The target is an Escherichia coli protein of the lysozyme inhibitor LprI family.

Target sequence: RMAFANADSDLSTVWSKLTPAKKKDLLPSQRQWIKTKDAMCGKVSMQGTDAEVKKMVDCQTQMTLSRIAFLRKQ

Starting nanobody, numbered sequentially along the chain: QVQLVESGGGLVQAGGSLRLSCAASGITYSINAMGWYRQAPGKERELVAGIILGSGITYYADSVKGRFTISRDNAKNTVYLQMNSLKPEDTAVYYCAALDVSYEVRRYWGQGTQVTVSS

Predicted complex (target, then binder):
């Protein structure tokens, strides 16, 4: 369902609005953040019980919203 | 290469508080995140709280939001989990974890510390 898809789309938008200089400075940390989020939450998947999928999706969504807030302050 | 040592577990009455500590040692400069997982008997290990070391951004599972707080000592590679308003459902072995994602994902675990919440 769509809360993560919305958060992920918003992240892409916030990222795209950064200046080239800020993108250059932040790109290494952005790549590491993606790996960290996936390692912490589990990669987005529809496999597993409904409860397992919900926990993974909620984690992915919360992490993504937090990263958006961080990027907006840059 | 990275060793994690947890402390602070124990037996506490429902409504009480505990503070867990996790000290990381060894080759720690590449650790990207640290966090706490827990595992109750017969259940899968679940992420409870995490912190991204560079940004300080935190995550909490829904079941612990508002009751647990993860924090970090900036001068040391130590993270804490302040657990307030404890419930019997919080009874589990709590594991500290550290993530190194600079190359291939490497995950490090502590030995675990038992938290038991009596009613």
């Amino acid at each position: 369902r769509m809360a993560f898809a919305n958060a992920d789309s918003d992240l892409s938008t916030v990222w795209s609005k950064l200046t080239p200089a800020k993108k250059k400075d932040l790109l290494p940390s952005q790549r590491q953040w993606i790996k960290t989020k996936d390692a912490m939450c589990g990669k987005v998947s529809m496999q597993g019980t409904d409860a397992e999928v919900k926990k993974m999706v909620d984690c992915q969504t919360q992490m993504t919203l937090s990263r958006i807030a961080f990027l907006r302050k840059q | 290469q990275v060793q994690l040592v947890e402390s602070g577990g124990g037996l506490v009455q429902a409504g009480g508080s505990l503070r867990l500590s996790c000290a990381a040692s060894g080759i720690t400069y590449s650790i990207n995140a640290m966090g706490w997982y827990r595992q109750a008997p017969g259940k899968e290990r679940e992420l409870v709280a995490g912190i991204i070391l560079g940004s300080g951004i935190t995550y909490y599972a829904d079941s612990v939001k508002g009751r647990f707080t993860i924090s970090r000592d900036n001068a040391k590679n130590t993270v804490y989990l302040q657990m307030n308003s404890l419930k019997p459902e919080d009874t589990a072995v709590y594991y500290c974890a550290a993530l190194d994602v600079s190359y291939e994902v490497r995950r490090y675990w502590g030995q675990g510390t038992q938290v038991t919440v009596s009613s």

All structures and changes in binding described here come from computation, and none has been checked by experiment.

The first variant, L99F/D100N in the binder's CDR3, is predicted to bind much more weakly than the starting design. L99 rested against target A39 and M40, while D100 had no lasting contact. The variant cannot be placed reliably on the target, so contacts cannot explain the loss.

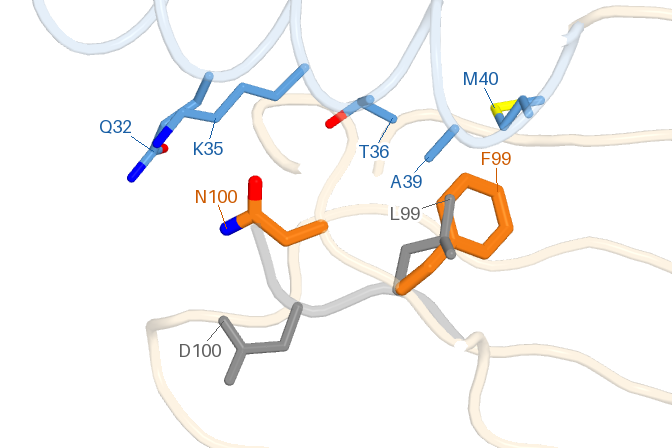
L99F/D100N overlaid on the earlier pose near target A39 and M40, with old side chains gray, new ones orange and target residues blue. In every panel, a dashed line is a polar contact in that particular model; a bond that most other predictions lack is treated as absent in the text.

With S55T/L99F, the modelled interaction gets much stronger, and this variant becomes the current lead. In CDR2, T55 reaches target F70, which serine did not steadily touch. F99 keeps the contact with target A39 and M40, and binder R107 now lies against A39. Both mutations plausibly add nonpolar contact. Since phenylalanine is accepted here, suspicion for the previous loss shifts to D100N.

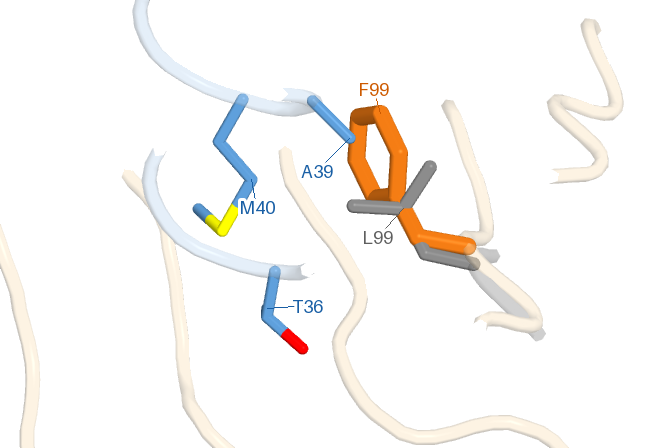
L99F beside target T36, A39 and M40.

Y59W/V101G/S102D comes out far behind the current lead in the prediction. In CDR2, W59 contacts target C59 and Q62, as tyrosine did. In CDR3, G101 and D102 hydrogen-bond to target Q32, but valine's packing against Q32 and K35 disappears. The new polar contacts may be poor compensation for that side chain.

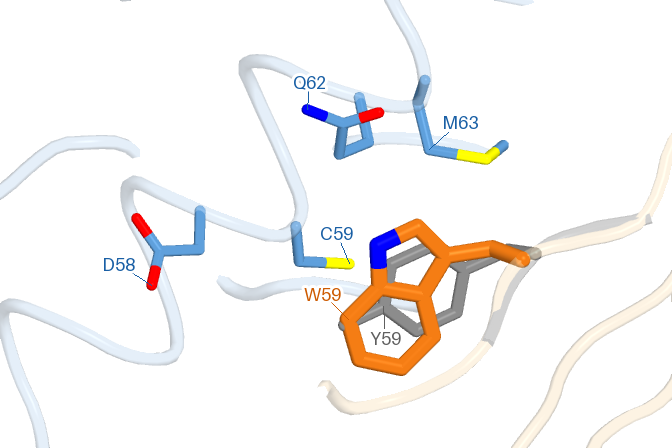
Y59W beside target D58, C59, Q62 and M63.

Predicted affinity falls with T55S/S102G. Binder position 102 only grazes the target before and after, whereas S55 gives up the contact with target F70. This suggests that threonine's extra methyl group is useful, although glycine could also loosen CDR3.

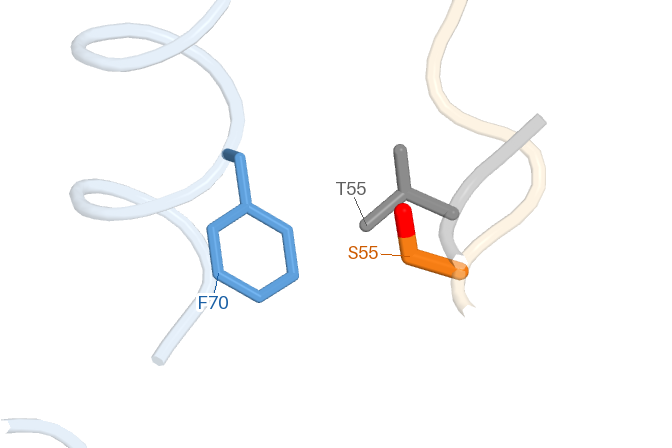
T55S beside target F70.

Y59N/F99N is strongly disfavored by the calculation and yields no dependable pose. The binder's Y59 ring lay on target C59 and Q62, and its F99 ring on A39 and M40. Small polar amides probably cover these surfaces poorly.

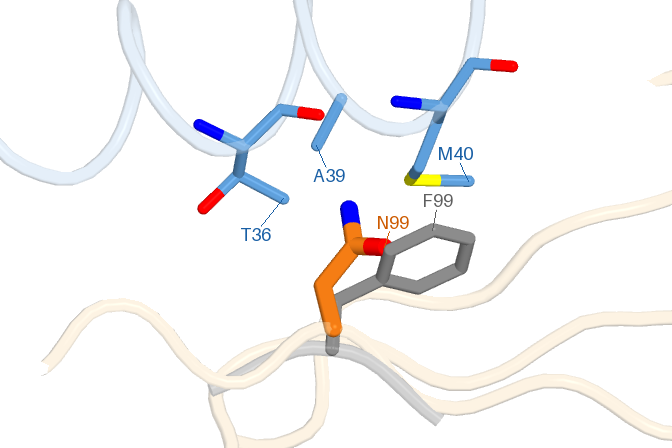
F99N overlaid on the earlier pose near target T36, A39 and M40.

For A33F/I51L, in CDR1 and CDR2, predicted affinity drops sharply. Both original residues just brush target M40, and A33 also brushes T36. A phenyl ring may not fit where alanine sat, but with no trustworthy model of the complex this remains a guess.

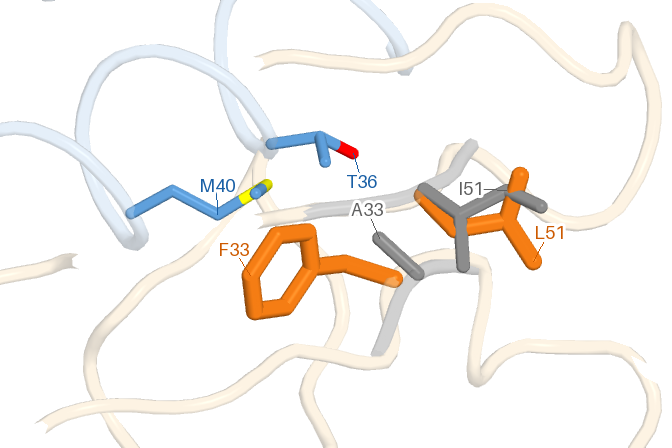
A33F/I51L overlaid on the earlier pose near target T36 and M40.

The CDR3 pair V101Q/Y103F makes the modelled interaction much weaker. Q101 still touches target Q32 but no longer packs against K35, and binder position 103 loses its backbone hydrogen bond to K35. Because phenylalanine has the same backbone as tyrosine, the loop has probably shifted.

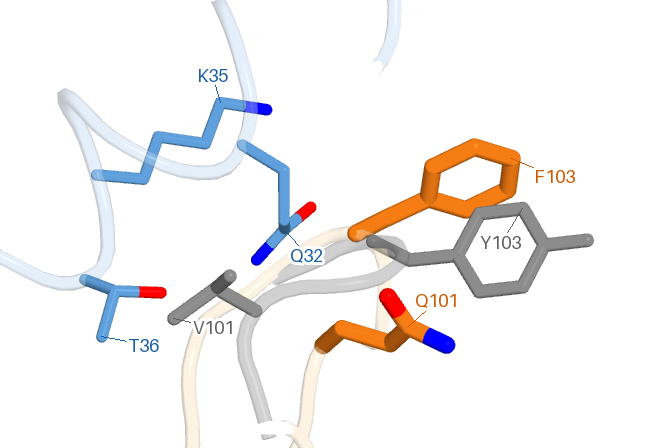
V101Q/Y103F beside target Q32, K35 and T36.

Y29F/T55D is predicted to bind far more weakly, and its placement is uncertain. Y29, in CDR1, had no regular contact with the target, while T55 leaned on target F70. A carboxylate is likely a poor partner for that aromatic face.

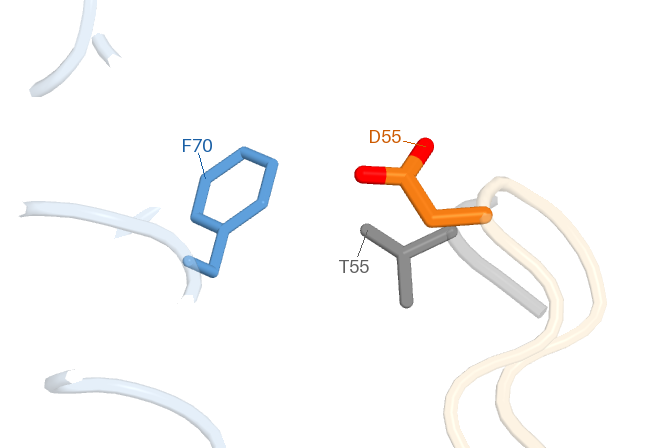
T55D overlaid on the earlier pose near target F70.

I57V/Y59W/F99R comes out behind in the prediction. The binder docks differently: R99 leaves target A39 and M40, hydrogen-bonds to the target backbone from S45 to G48, and forms a salt bridge with D50. W59 moves to target Q47, and V57 loses isoleucine's contact with target S66. Arginine may be ill suited to the original nonpolar site, and its new partners bring no net gain.

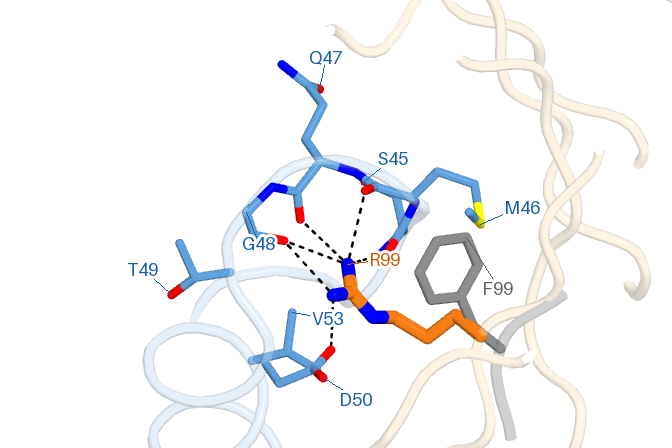
F99R with the old binder overlaid on the new pose, near target S45 to D50 and V53.

Predicted affinity rises with V101T/S102Q, which becomes the current lead. Threonine has valine's branched shape but replaces a methyl with a hydroxyl. T101 keeps the packing and backbone hydrogen bond with target K35, while adding hydrogen bonds to Q32 and T36 and packing against T36. Binder Q102 gains a backbone hydrogen bond to K35, and binder N32 bonds to T36. This partly polar stretch of helix seems to suit a compact residue that can both pack and hydrogen-bond.

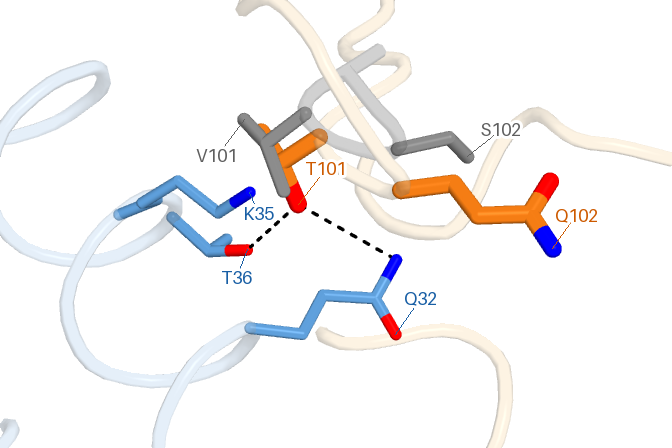
V101T/S102Q beside target Q32, K35 and T36.

The calculation strongly disfavors T55M/I57L/T101V relative to this new lead. In CDR2, M55 and L57 both reach target R67 and F70. However, V101 lacks threonine's hydrogen bonds to target Q32 and T36, and binder N32 and Q102 lose theirs to T36 and K35. The thinner polar network may account for part of the loss.

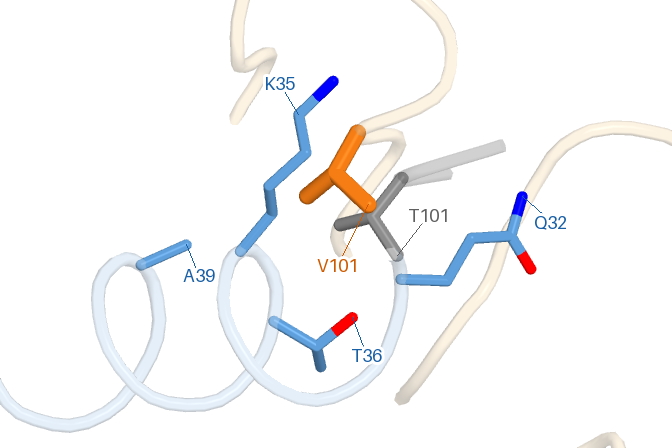
T101V beside target Q32, K35, T36 and A39.

With T55F/V105E, the modelled interaction gets much weaker. F55 still meets target F70, and E105 in CDR3 trades valine's packing against target K35 for a salt bridge. Meanwhile, binder T101 and Y103 lose their backbone hydrogen bonds to K35. An exposed charge pair may be worth less than the loop arrangement it replaces.

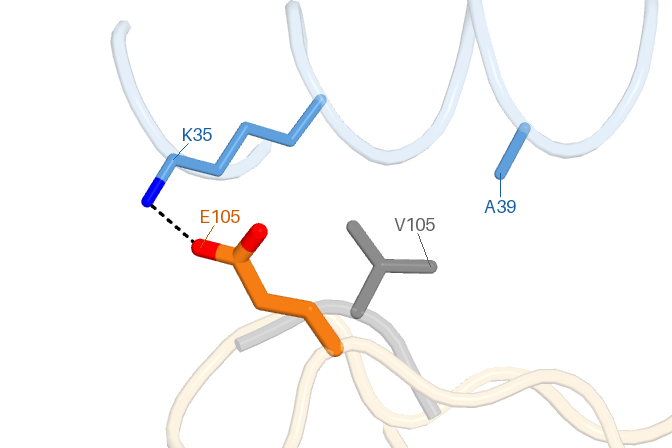
V105E beside target K35 and A39.

F99L/T101V, which restores two starting residues, is predicted to bind more weakly. L99 still covers target A39 and M40, but framework Y37 loses its hydrogen bond to the M40 backbone. V101 again gives up the bonds to target Q32 and T36, and binder Q102 and V105 lose their hold on K35. The result supports F99 and T101 together without separating their contributions.

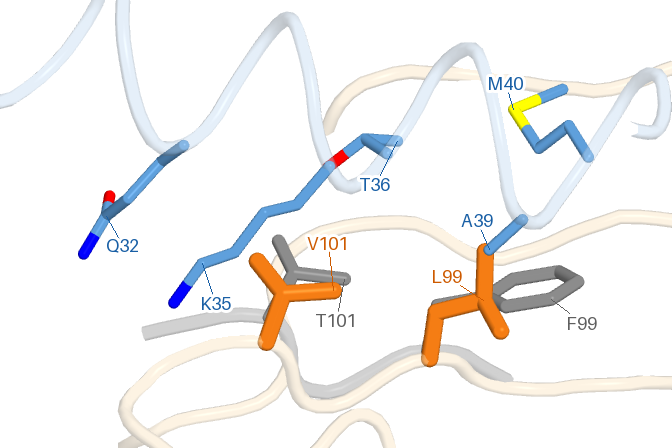
F99L/T101V beside target Q32, K35, T36, A39 and M40.

The CDR2 variant G50F/I51V/Y59L falls far behind in the prediction and has no credible docking position. G50 and I51 lay at the edge of target M40, and Y59 on target C59 and Q62. Replacing glycine with a large ring could cause crowding, but no single mutation can be blamed.

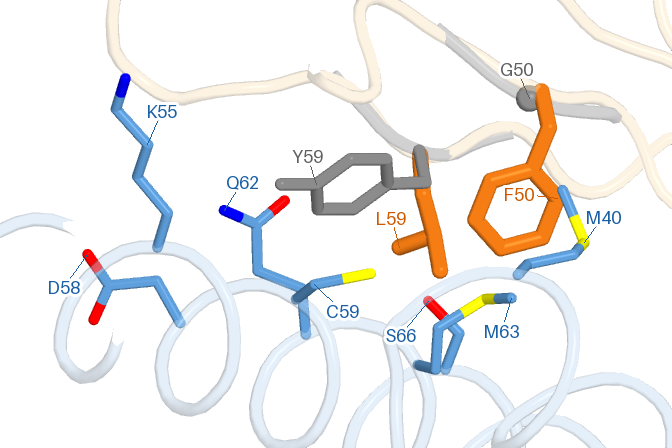
G50F and Y59L overlaid on the earlier pose near target M40, C59, Q62 and M63.

Predicted affinity falls steeply with F99E/V105A, again without a reliable pose. Glutamate would put a charge where phenylalanine covered target A39 and M40, and alanine shortens the side chain that lay against target K35. Both changes probably sacrifice nonpolar contact.

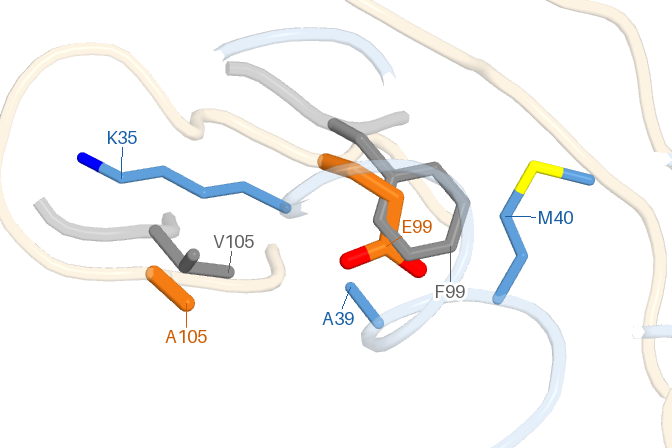
F99E/V105A with target K35, A39 and M40.

I52L/T58K/Y59L, all in CDR2, is favored by the calculation and is carried forward as the current lead. L52 packs against target M63, which isoleucine only skimmed, and L59 contacts target Q62 and M63 in place of C59 and Q62. K58 stays peripheral, and framework L47 loses contact with target M40. A better fit of the leucines around M63 is a plausible explanation. Y59L is therefore unlikely to have caused the G50F/I51V/Y59L loss by itself.

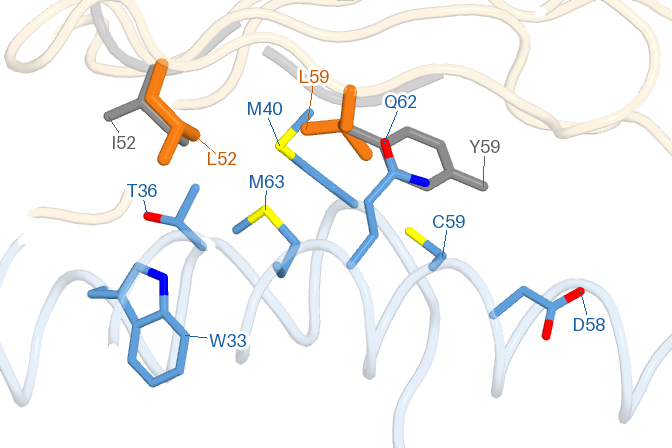
I52L and Y59L beside target M40, C59, Q62 and M63.

Against this lead, A33K/F99G/T101S is predicted to bind much more weakly, and no convincing complex emerges. The binder gains a long charged residue near target T36 and M40, loses the ring covering A39 and M40, and loses a methyl group near K35 and T36. Any of these could be costly.

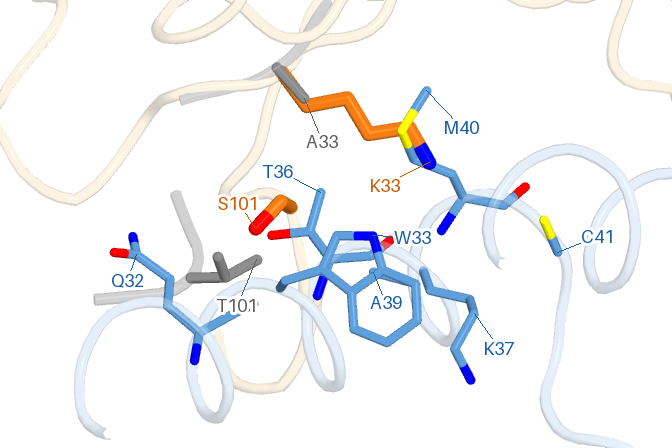
A33K and T101S overlaid on the earlier pose near target Q32, T36, A39 and M40.

L59M/T101E is heavily disfavored by the calculation. M59 keeps leucine's contacts with target Q62 and M63 and adds C59. E101 bonds to target Q32 but abandons the packing against K35 and T36 and the hydrogen bond to T36. As with glutamine earlier, a longer side chain appears to fit this position poorly.

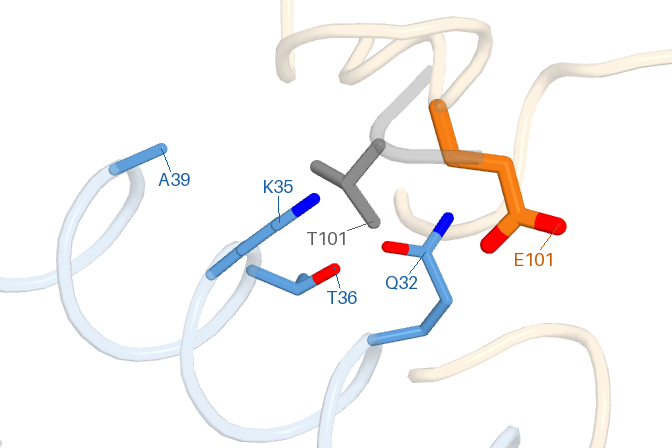
T101E beside target Q32, K35, T36 and A39.

With K58E/L59W/F99Y, the modelled interaction gets far weaker. W59 contacts target C59, Q62 and M63, Y99 stays on A39 and M40, and E58 makes no stable contact. Binder Y60 loses its backbone hydrogen bond to target Q62, perhaps because the neighboring tryptophan displaces it. The contacts offer only a partial explanation for so large a loss.

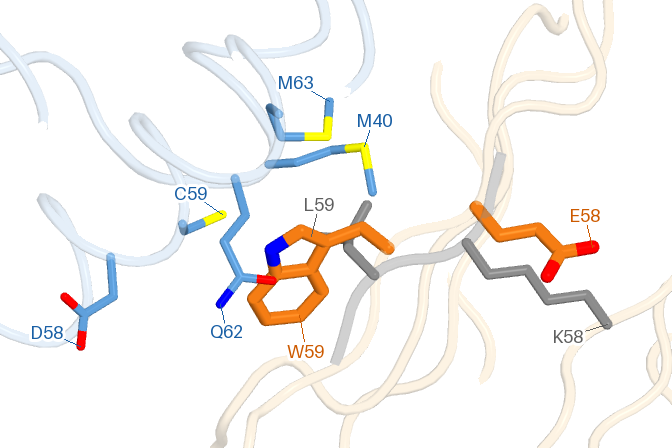
K58E and L59W beside target D58, C59, Q62 and M63.

The best design overall carries I52L/S55T/T58K/Y59L/L99F/V101T/S102Q. It comes out far ahead of the starting nanobody in the prediction, and its interface is modelled with confidence.

Final sequence: QVQLVESGGGLVQAGGSLRLSCAASGITYSINAMGWYRQAPGKERELVAGILLGTGIKLYADSVKGRFTISRDNAKNTVYLQMNSLKPEDTAVYYCAAFDTQYEVRRYWGQGTQVTVSS

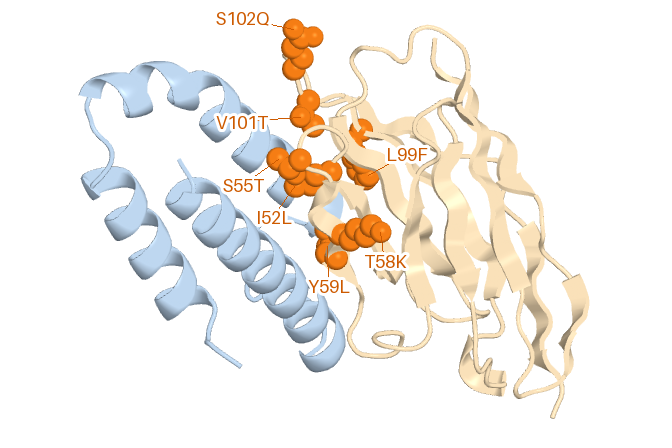
The final complex, with the target pale blue, the binder pale orange and side chains that differ from the start as orange spheres.

On this helical target, the predictions favor nonpolar packing of the right size, bordered by hydrogen bonds. In CDR3, they favor phenylalanine at 99 over target A39 and M40, and a compact, hydroxyl-bearing threonine at 101 against target K35 and T36. Binder V105 and the Y103 backbone also hold K35, while binder N32 bonds to T36. In CDR2, they favor leucines at 52 and 59 around target M63, isoleucine at 57 on S66, and threonine at 55 on F70. The framework contributes too, with Y37 bonding to the target M40 backbone, the Y60 backbone bonding to target Q62, and E46 and D62 forming salt bridges with target K55 and K54.

The predictions disfavor variants with charged, small polar or glycine residues at binder position 99, long side chains or glycine at 101, tryptophan at 59, large residues at 33 or 50, and large or acidic ones at 55. Every mutation was tested alongside others, so these preferences are inferences from combinations. A new salt bridge or a larger side chain is not enough for a predicted gain, particularly when existing packing or backbone hydrogen bonds are lost.